# Mutating an antibody Fv against an Ssb-like OB fold protein

The target, single-stranded DNA binding protein Ssb-like OB fold domain-containing protein: MKISELKPGTGNATIELAEVTAIEEPRDVLTRFGKKTRVANATIKDESGEITLSLWGDDINRIAIGDKIKIENGWVSEFRGSPQISAGKYGKITKVE

The starting heavy (HC) and light (LC) chains, each numbered sequentially: VH: QVQLVQSGAEVKKPGSSVKVSCKASGGNFRNYEMSWVRQAPGQGLEWMGGIILIIRIINYAQKFQGRVTITADESTSTAYMELSSLRSEDTAVYYCARVSINPEEPGEFVWGKGTTVTVSS VL: QSVLTQPPSVSAAPGQKVTISCSGSSSKIDLRDFSWYQQLPGTAPKLLIYDNNERFSGIPDRFSGSKSGTSATLGITGLQTGDEADYYCGTDDRTPPNAEVFGGGTKLTVL

Predicted complex (target, then binder):
């Protein structure tokens, strides 16, 4: 799918190729019940547009600005009308090339 | 003390919408996950969605996608859940629940007392 | 339909032990962490156990949890009449989709 085709509520979303253009400073957060993890919001783009990608846990360490990535089984959510995507627990972000 | 104050009971007709509020006291509102869970009479718990302001995420359960809208007003420390196109099976108690996601704060998991929504013609 | 299956009811005498099971049927369930909630009559739910076996703050150690594969178990020892409630299992996943999935609930009667 192209980024412009992603709508909130899309499950099993696939982005074949996107470039990471920005990554915000990671934040330490607790899970719902007190286990510690980290989150960082990234911006990714393809020829159709941009979307926010939520990076969780170890993905923050693996993904850098300039990387080309593929997303499989992603989930499209929203914040104040703006779509965003995450791989979630069961999705996968892989570097391309 | 953290408390969640929900709006009062509502009676609605099929096809209309309802907007339930949940006002939080204490703590920094941005640092919380606010979730919405409903419970139909004699039934179990059903998660609807949640909002986490500090990391800018709103998630909806797939069942409610397209019908539910979750918003928050930081200036009043209030979260809202709006459910549209109401049907009789939407008759339920609607709970908000709050937990801090800030590692520097004590972990508290707090539920509101619920808002009864009755959908009948 | 609940993805997580619980017995509809269990009962035991004061001072005894009970266990409440929670079984997943989806292949994704065996990768999830389980939580347990207590709902006393006429009240909102209360978190007891998270991450399969961690007690939430203020929960006495007579409440315990465990996980094996796609199944979770809540154990309650030293039963008190105040333990009479509905008990729900759930999966704890902050990330979408289906971040929270609840079982159908188990009514505990203390006789």
């Amino acid at each position: 799918m192209k980024i412009s085709e992603l709508k909130p509520g899309t499950g099993n979303a696939t982005i074949e190729l996107a470039e990471v253009t920005a990554i915000e400073e990671p934040r330490d957060v607790l899970t719902r019940f007190g286990k510690k993890t980290r989150v960082a919001n990234a911006t990714i783009k393809d020829e159709s547009g941009e979307i926010t990608l939520s990076l969780w846990g170890d993905d923050i360490n693996r993904i850098a600005i300039g990387d080309k990535i593929k997303i499989e089984n992603g989930w499209v959510s929203e914040f104040r009308g703006s779509p965003q995507i995450s791989a979630g627990k069961y999705g996968k972000i892989t570097k391309v090339e | 003390q953290v408390q969640l104050v929900q709006s009062g009971a509502e009676v609605k007709k099929p096809g209309s919408s309802v907007k339930v509020s949940c006002k939080a006291s204490g703590g920094n509102f941005r640092n919380y996950e606010m979730s919405w869970v409903r419970q139909a009479p004699g039934q179990g718990l059903e998660w609807m969605g949640g909002i986490i302001l500090i990391i800018r995420i709103i998630n909806y359960a797939q069942k409610f996608q397209g019908r539910v809208t979750i918003t928050a007003d930081e200036s009043t420390s209030t979260a809202y859940m709006e459910l549209s196109s109401l049907r009789s099976e939407d008759t339920a108690v609607y709970y908000c629940a709050r937990v801090s996601i800030n590692p520097e704060e004590p972990g508290e998991f707090v539920w509101g007392k619920g808002t009864t929504v009755t959908v009948s013609s | 339909q609940s993805v997580l299956t619980q017995p509809p009811s269990v009962s035991a005498a004061p001072g005894q032990k009970v266990t409440i099971s929670c079984s997943g049927s989806s292949s994704k369930i065996d990768l999830r962490d389980f939580s347990w909630y207590q709902q006393l009559p006429g009240t909102a739910p209360k978190l007891l156990i998270y991450d399969n076996n961690e007690r939430f703050s203020g929960i006495p150690d007579r409440f315990s949890g465990s996980k094996s594969g796609t199944s979770a178990t809540l154990g309650i020892t030293g039963l008190q009449t105040g333990d009479e409630a509905d008990y729900y299992c759930g999966t704890d996943d902050r990330t979408p989709p289906n971040a929270e999935v609840f079982g159908g609930g188990t009514k505990l009667t203390v006789l």

All structures and binding outcomes here are computed predictions, and none has been measured.

## 1. What does HC R56S/I101L/F109G with LC D51G do?

This mutant is predicted to bind far more weakly than the start. In the starting design, HC Arg56 in CDR-H2 forms a salt bridge with target Glu24, and HC Phe109 in CDR-H3 lies against target Arg32 and Phe33. Serine cannot form that bridge and glycine has no side chain to pack, though neither effect is isolated and the mutant has no reliable pose.

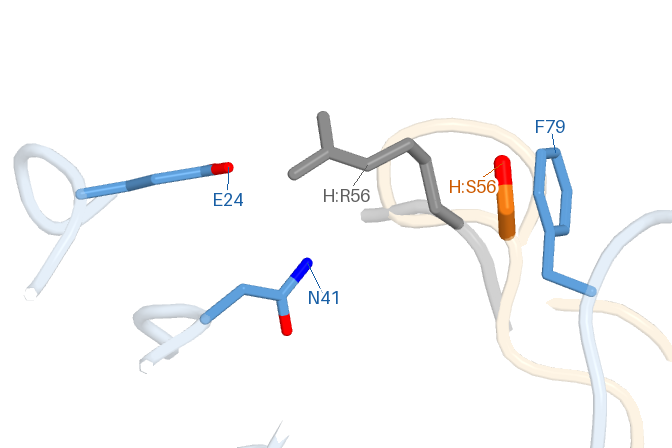
HC R56S, overlaid on the earlier pose near target Glu24 and Phe79, with the old side chain gray, the new one orange and target residues blue. In every panel, a dashed line is a polar contact in that particular model; the text counts only contacts that most of the models share.

## 2. How does HC I54P/I55K/P103W fare?

A much weaker binder is expected. HC Ile55 normally rests on target Val39 and Trp56, a hydrophobic patch that probably suits lysine poorly. Proline may distort CDR-H2, and tryptophan may crowd target Asp28 to Leu30, but the placement is too uncertain to tell.

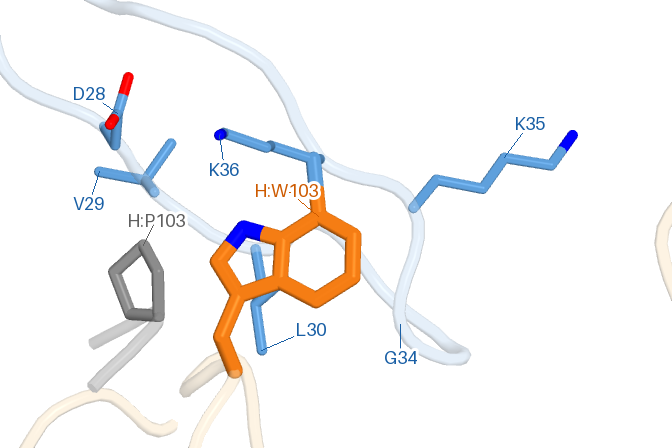
HC P103W beside target Asp28, Val29 and Leu30.

## 3. What about HC I54L/I101V/P103V with LC R94L?

Predicted binding is about unchanged, so the start remains the running best. HC Leu54 still touches target Arg27, HC Val101 keeps the backbone hydrogen bond to target Leu30, and HC Val103 covers proline's contacts while adding target Lys36. These modest aliphatic swaps seem tolerated, although HC Val101 no longer packs against target Val29.

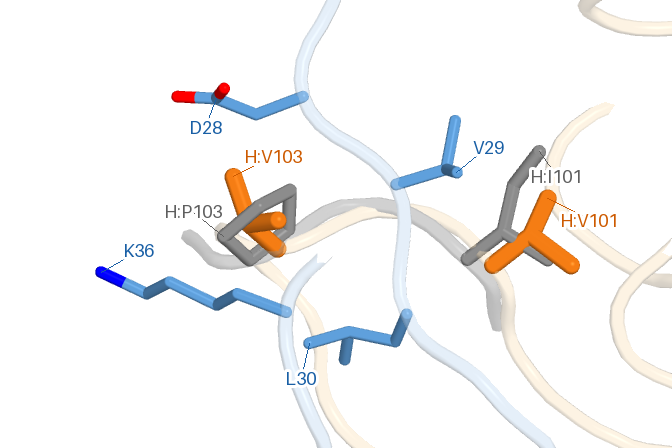
HC P103V/I101V with target Asp28, Val29, Leu30 and Lys36.

## 4. What follows from HC R56M with LC P96V/E100L?

The mutant is computed to be unfavorable. It removes the charges behind two salt bridges, HC Arg56 to target Glu24 and LC Glu100 to target Arg32. Hydrophobic replacements can pack but cannot pair with a charge, a plausible explanation in the absence of a dependable pose.

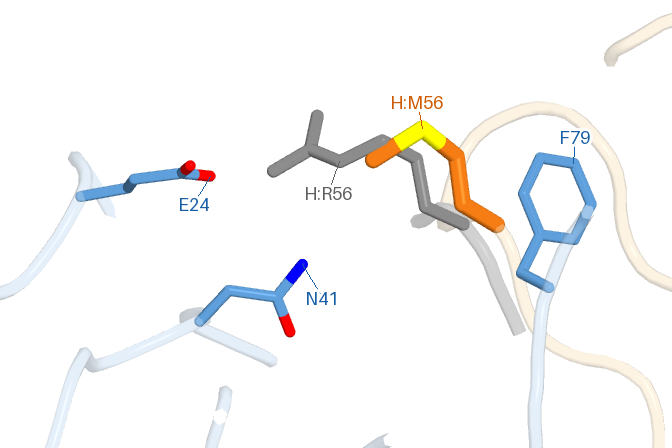
HC R56M near target Glu24, Asn41 and Phe79.

## 5. How does HC I54R/P103V with LC E100R compare?

It is predicted to bind more weakly, and its position on the target is unclear. Both new arginines occupy sites that faced target arginines, Arg27 and Arg32, so repulsion is likely. HC P103V was tolerated in mutant 3, making it a less likely cause.

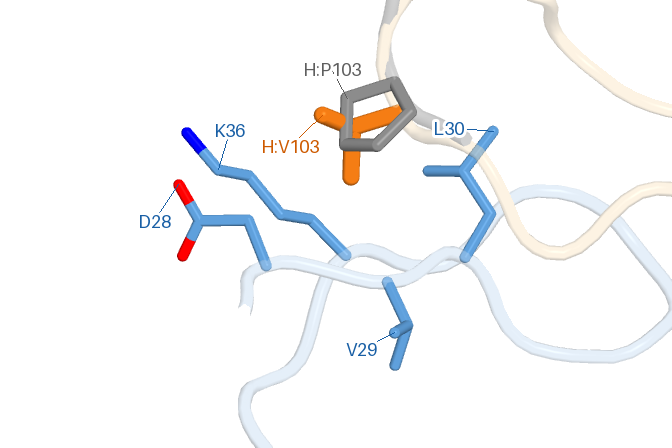
HC P103V beside target Asp28, Val29, Leu30 and Lys36.

## 6. What happens with HC I55W/P103M and LC R94S?

A weaker binder is expected, with no trustworthy pose. Tryptophan keeps HC position 55 hydrophobic but may be too bulky for isoleucine's place against target Val39 and Trp56. LC Arg94 has no stable contact to lose.

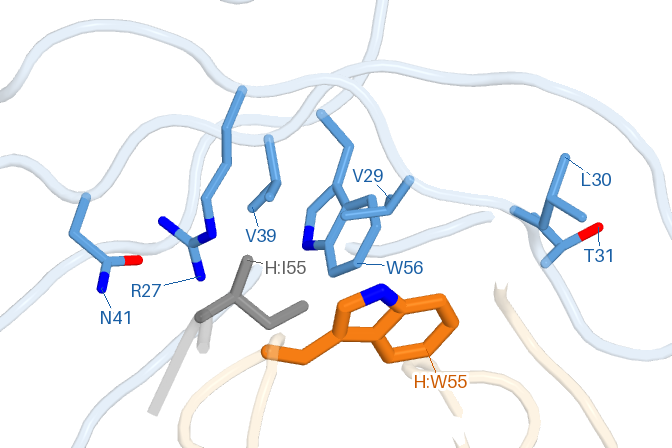
HC I55W among target Val39, Asn41 and Trp56.

## 7. What is the effect of HC R56N with LC P96V/P97Y?

The combination is computed to be unfavorable. Asparagine lacks the reach and charge to pair with target Glu24. The two CDR-L3 prolines make little target contact, but replacing both could loosen the loop. No convincing pose emerges to test either idea.

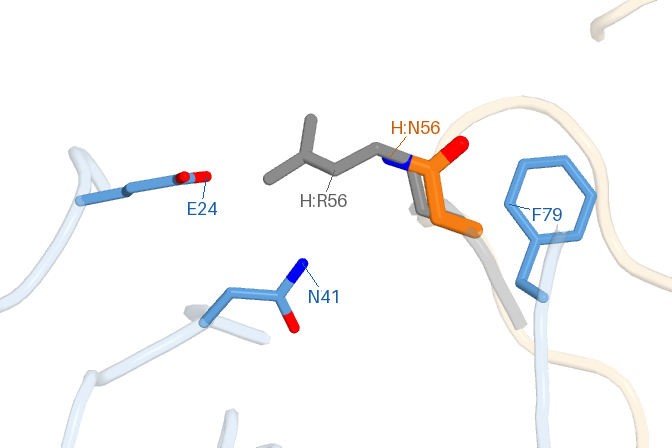
HC R56N near target Glu24, Asn41 and Phe79.

## 8. Where does HC L53M/I58L with LC L31M/E100V land?

This mutant is predicted to bind more weakly. Three mutations are conservative, at sites touching target Phe79 or Tyr90. The fourth removes LC Glu100's charge opposite target Arg32 and is the likeliest cause, though the pose is unresolved.

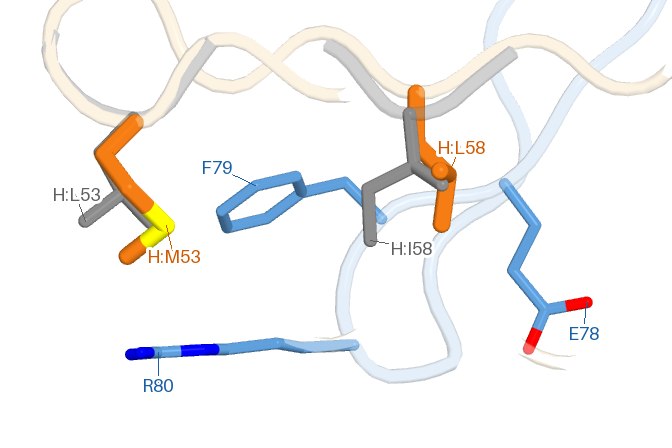
HC I58L/L53M beside target Glu78, Phe79 and Arg80.

## 9. What comes of HC L53P with LC R94D/E100R?

It is expected to be a weaker binder and cannot be placed with confidence. LC position 100 again turns positive opposite target Arg32, while proline may disturb CDR-H2 where HC Leu53 meets target Phe79.

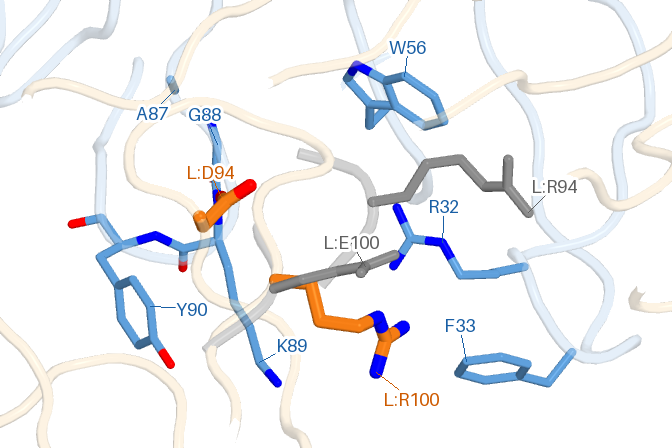
LC R94D/E100R, overlaid on the earlier pose near target Arg32, Phe33, Lys89 and Tyr90.

## 10. What does HC G107L with LC R32N/R94N/P96I change?

The mutant is predicted to bind far more tightly and becomes the running best. Three sites with little or no contact now engage. HC Leu107 packs against target Leu30 and Arg32, LC Ile96 meets target Trp75, and LC Asn94 forms backbone hydrogen bonds with target Lys89 and Tyr90.

Removing two arginines may also suit this positively charged surface, as LC Asp30 and Asp33 gain salt bridges to target Lys89 and Lys35. LC position 32 loses its contact with target Tyr90, and hydrogen bonds to target Glu78 disappear. No single mutation can be credited.

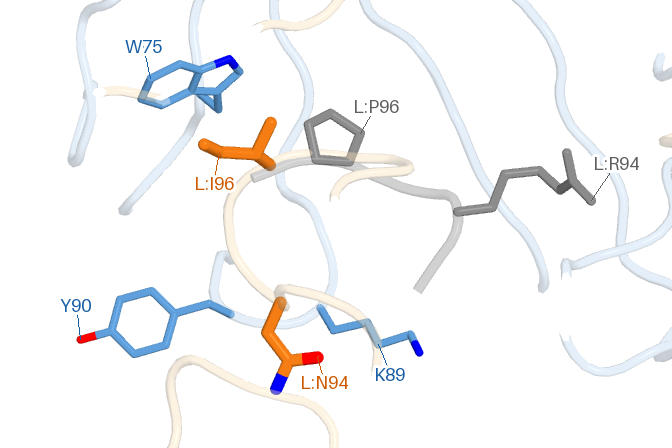
LC R94N/P96I with target Trp75, Lys89 and Tyr90, the old binder overlaid on the new pose.

## 11. How does HC I57M with LC D33S/T95R perform?

A stronger binder is expected, and these mutations join the running best. LC Arg95 lies against target Tyr90, which threonine only grazed, perhaps because a long side chain better covers the ring. HC Met57 preserves contact with target Trp56. LC Ser33 gives up the salt bridge to target Lys35, which therefore seems dispensable.

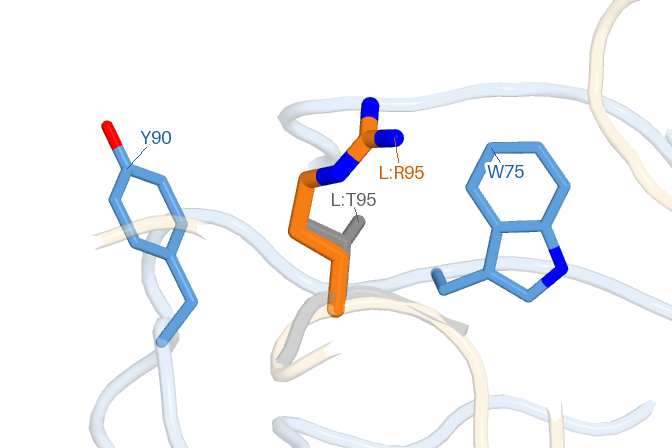
LC T95R with target Trp75 and Tyr90.

## 12. And HC E33D/S100N with LC D92E?

This set is computed to be favorable and is carried forward. HC Asp33 forms a salt bridge with target Arg32, which the longer glutamate only brushed, and HC Ser35 and Trp47 also engage that arginine. LC position 92 switches its salt bridge from target Arg32 to Lys89, while HC Asn100 remains peripheral. Acid length appears to tune which charges pair.

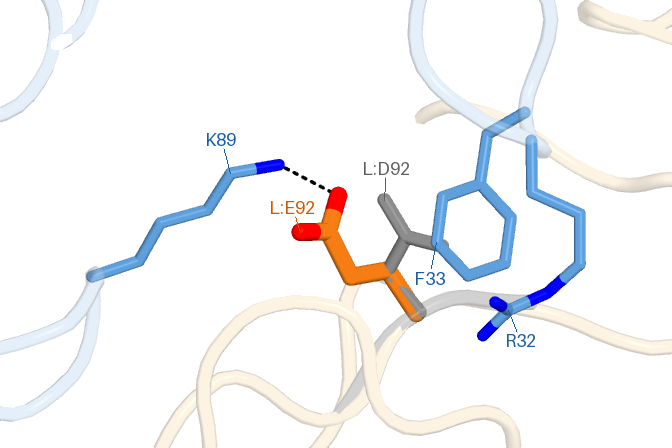
LC D92E with target Arg32, Phe33 and Lys89.

## 13. What results from HC V99P/P103L with LC N94Y/N98R?

It is predicted to bind much more weakly than the running best. LC Tyr94 still packs against target Lys89 and Tyr90 but loses the backbone hydrogen bonds. HC Leu103 drops contacts with target Asp28 and Val29 and a hydrogen bond to target Lys36. New hydrogen bonds, including one from LC Arg98 to target Leu30, apparently do not compensate.

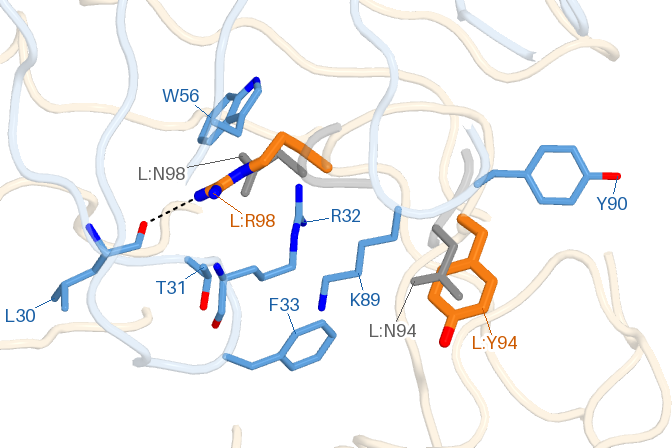
LC N94Y/N98R with target Leu30, Arg32, Lys89 and Tyr90.

## 14. How does HC S35E/R56N/N59F with LC E100Y turn out?

The computed effect is strongly unfavorable, with no reliable pose. The mutations remove the charges pairing with target Glu24 and Arg32, and phenylalanine cannot reproduce HC Asn59's hydrogen bond to target Ser77. Glutamate might complement target Arg32 but could be too large for HC Ser35's place.

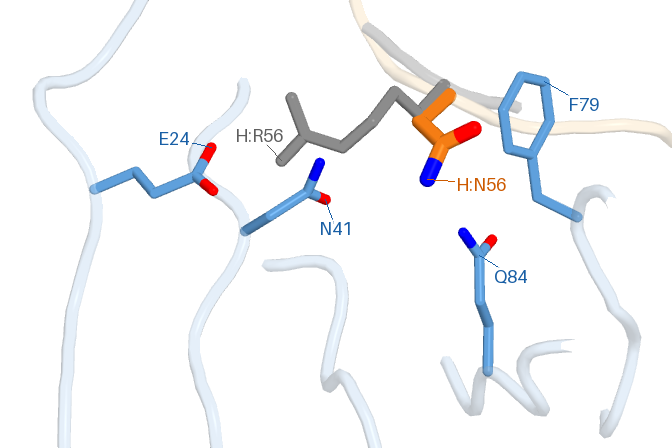
HC R56N, overlaid on the earlier pose near target Glu24, Phe79 and Gln84.

## 15. What does HC D33L/R56K with LC D30N do?

A weaker binder is expected. Three salt bridges vanish, those to target Arg32, Glu24 and Lys89 respectively. HC Lys56 keeps its charge and its contacts with target Phe79 and Gln84 yet misses target Glu24, suggesting that arginine's reach and shape matter too.

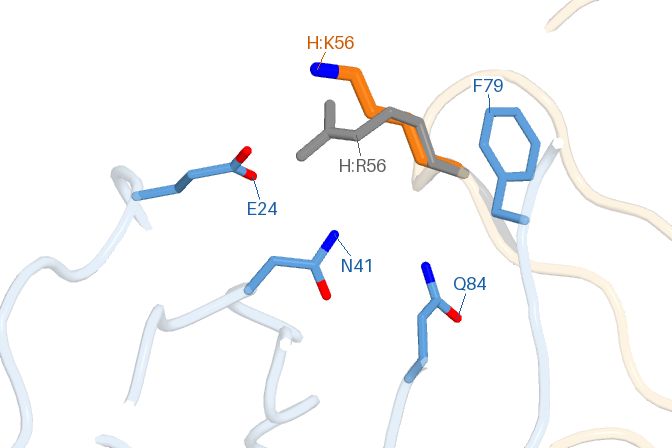
HC R56K with target Glu24, Phe79 and Gln84.

## 16. What about HC I54L with LC E54K/R95L?

Predicted binding stays about level, and the running best is retained. HC Leu54 again touches target Arg27, and LC position 54 has no stable contact either way. LC Leu95 leaves target Tyr90, a loss that new contacts with target Trp75 may offset.

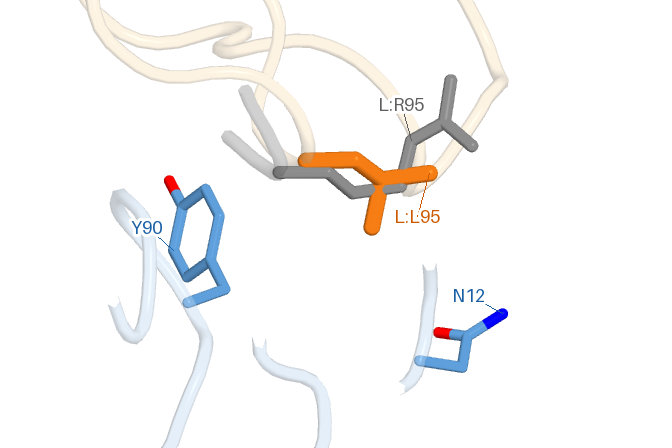
LC R95L near target Asn12 and Tyr90.

## Which design is best, and what does the target want?

Mutant 12, combining the mutations from 10, 11 and 12, is the best overall and is predicted to bind far more tightly than the start: VH: QVQLVQSGAEVKKPGSSVKVSCKASGGNFRNYDMSWVRQAPGQGLEWMGGIILIIRMINYAQKFQGRVTITADESTSTAYMELSSLRSEDTAVYYCARVNINPEEPLEFVWGKGTTVTVSS VL: QSVLTQPPSVSAAPGQKVTISCSGSSSKIDLNSFSWYQQLPGTAPKLLIYDNNERFSGIPDRFSGSKSGTSATLGITGLQTGDEADYYCGTEDNRIPNAEVFGGGTKLTVL

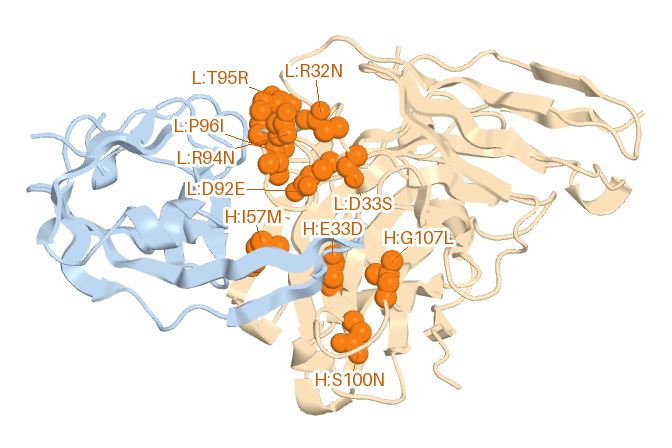
The final complex, with the target pale blue, the binder pale orange and side chains that differ from the start as orange spheres.

The predictions favor acids at HC 33 and LC 100 for target Arg32, acids at LC 30 and 92 for target Lys89, and arginine at HC 56 for target Glu24. Every mutant replacing HC Arg56 or LC Glu100 is predicted to bind more weakly, though always alongside other mutations.

They also favor medium-sized hydrophobic side chains at HC 53, 55, 57 and 58 against target Phe79, Val39 and Trp56, at HC 107 against target Leu30, and at LC 96 against target Trp75. Compact residues suit HC 101 and 103 along the target's Asp28 to Leu30 strand, and asparagine at LC 94 accompanies backbone pairing with target Lys89 and Tyr90.

The predictions discourage new positive charge facing target Arg27 or Arg32, charge or bulk at HC 55, large side chains at HC 103, and new prolines in the contacting HC loops.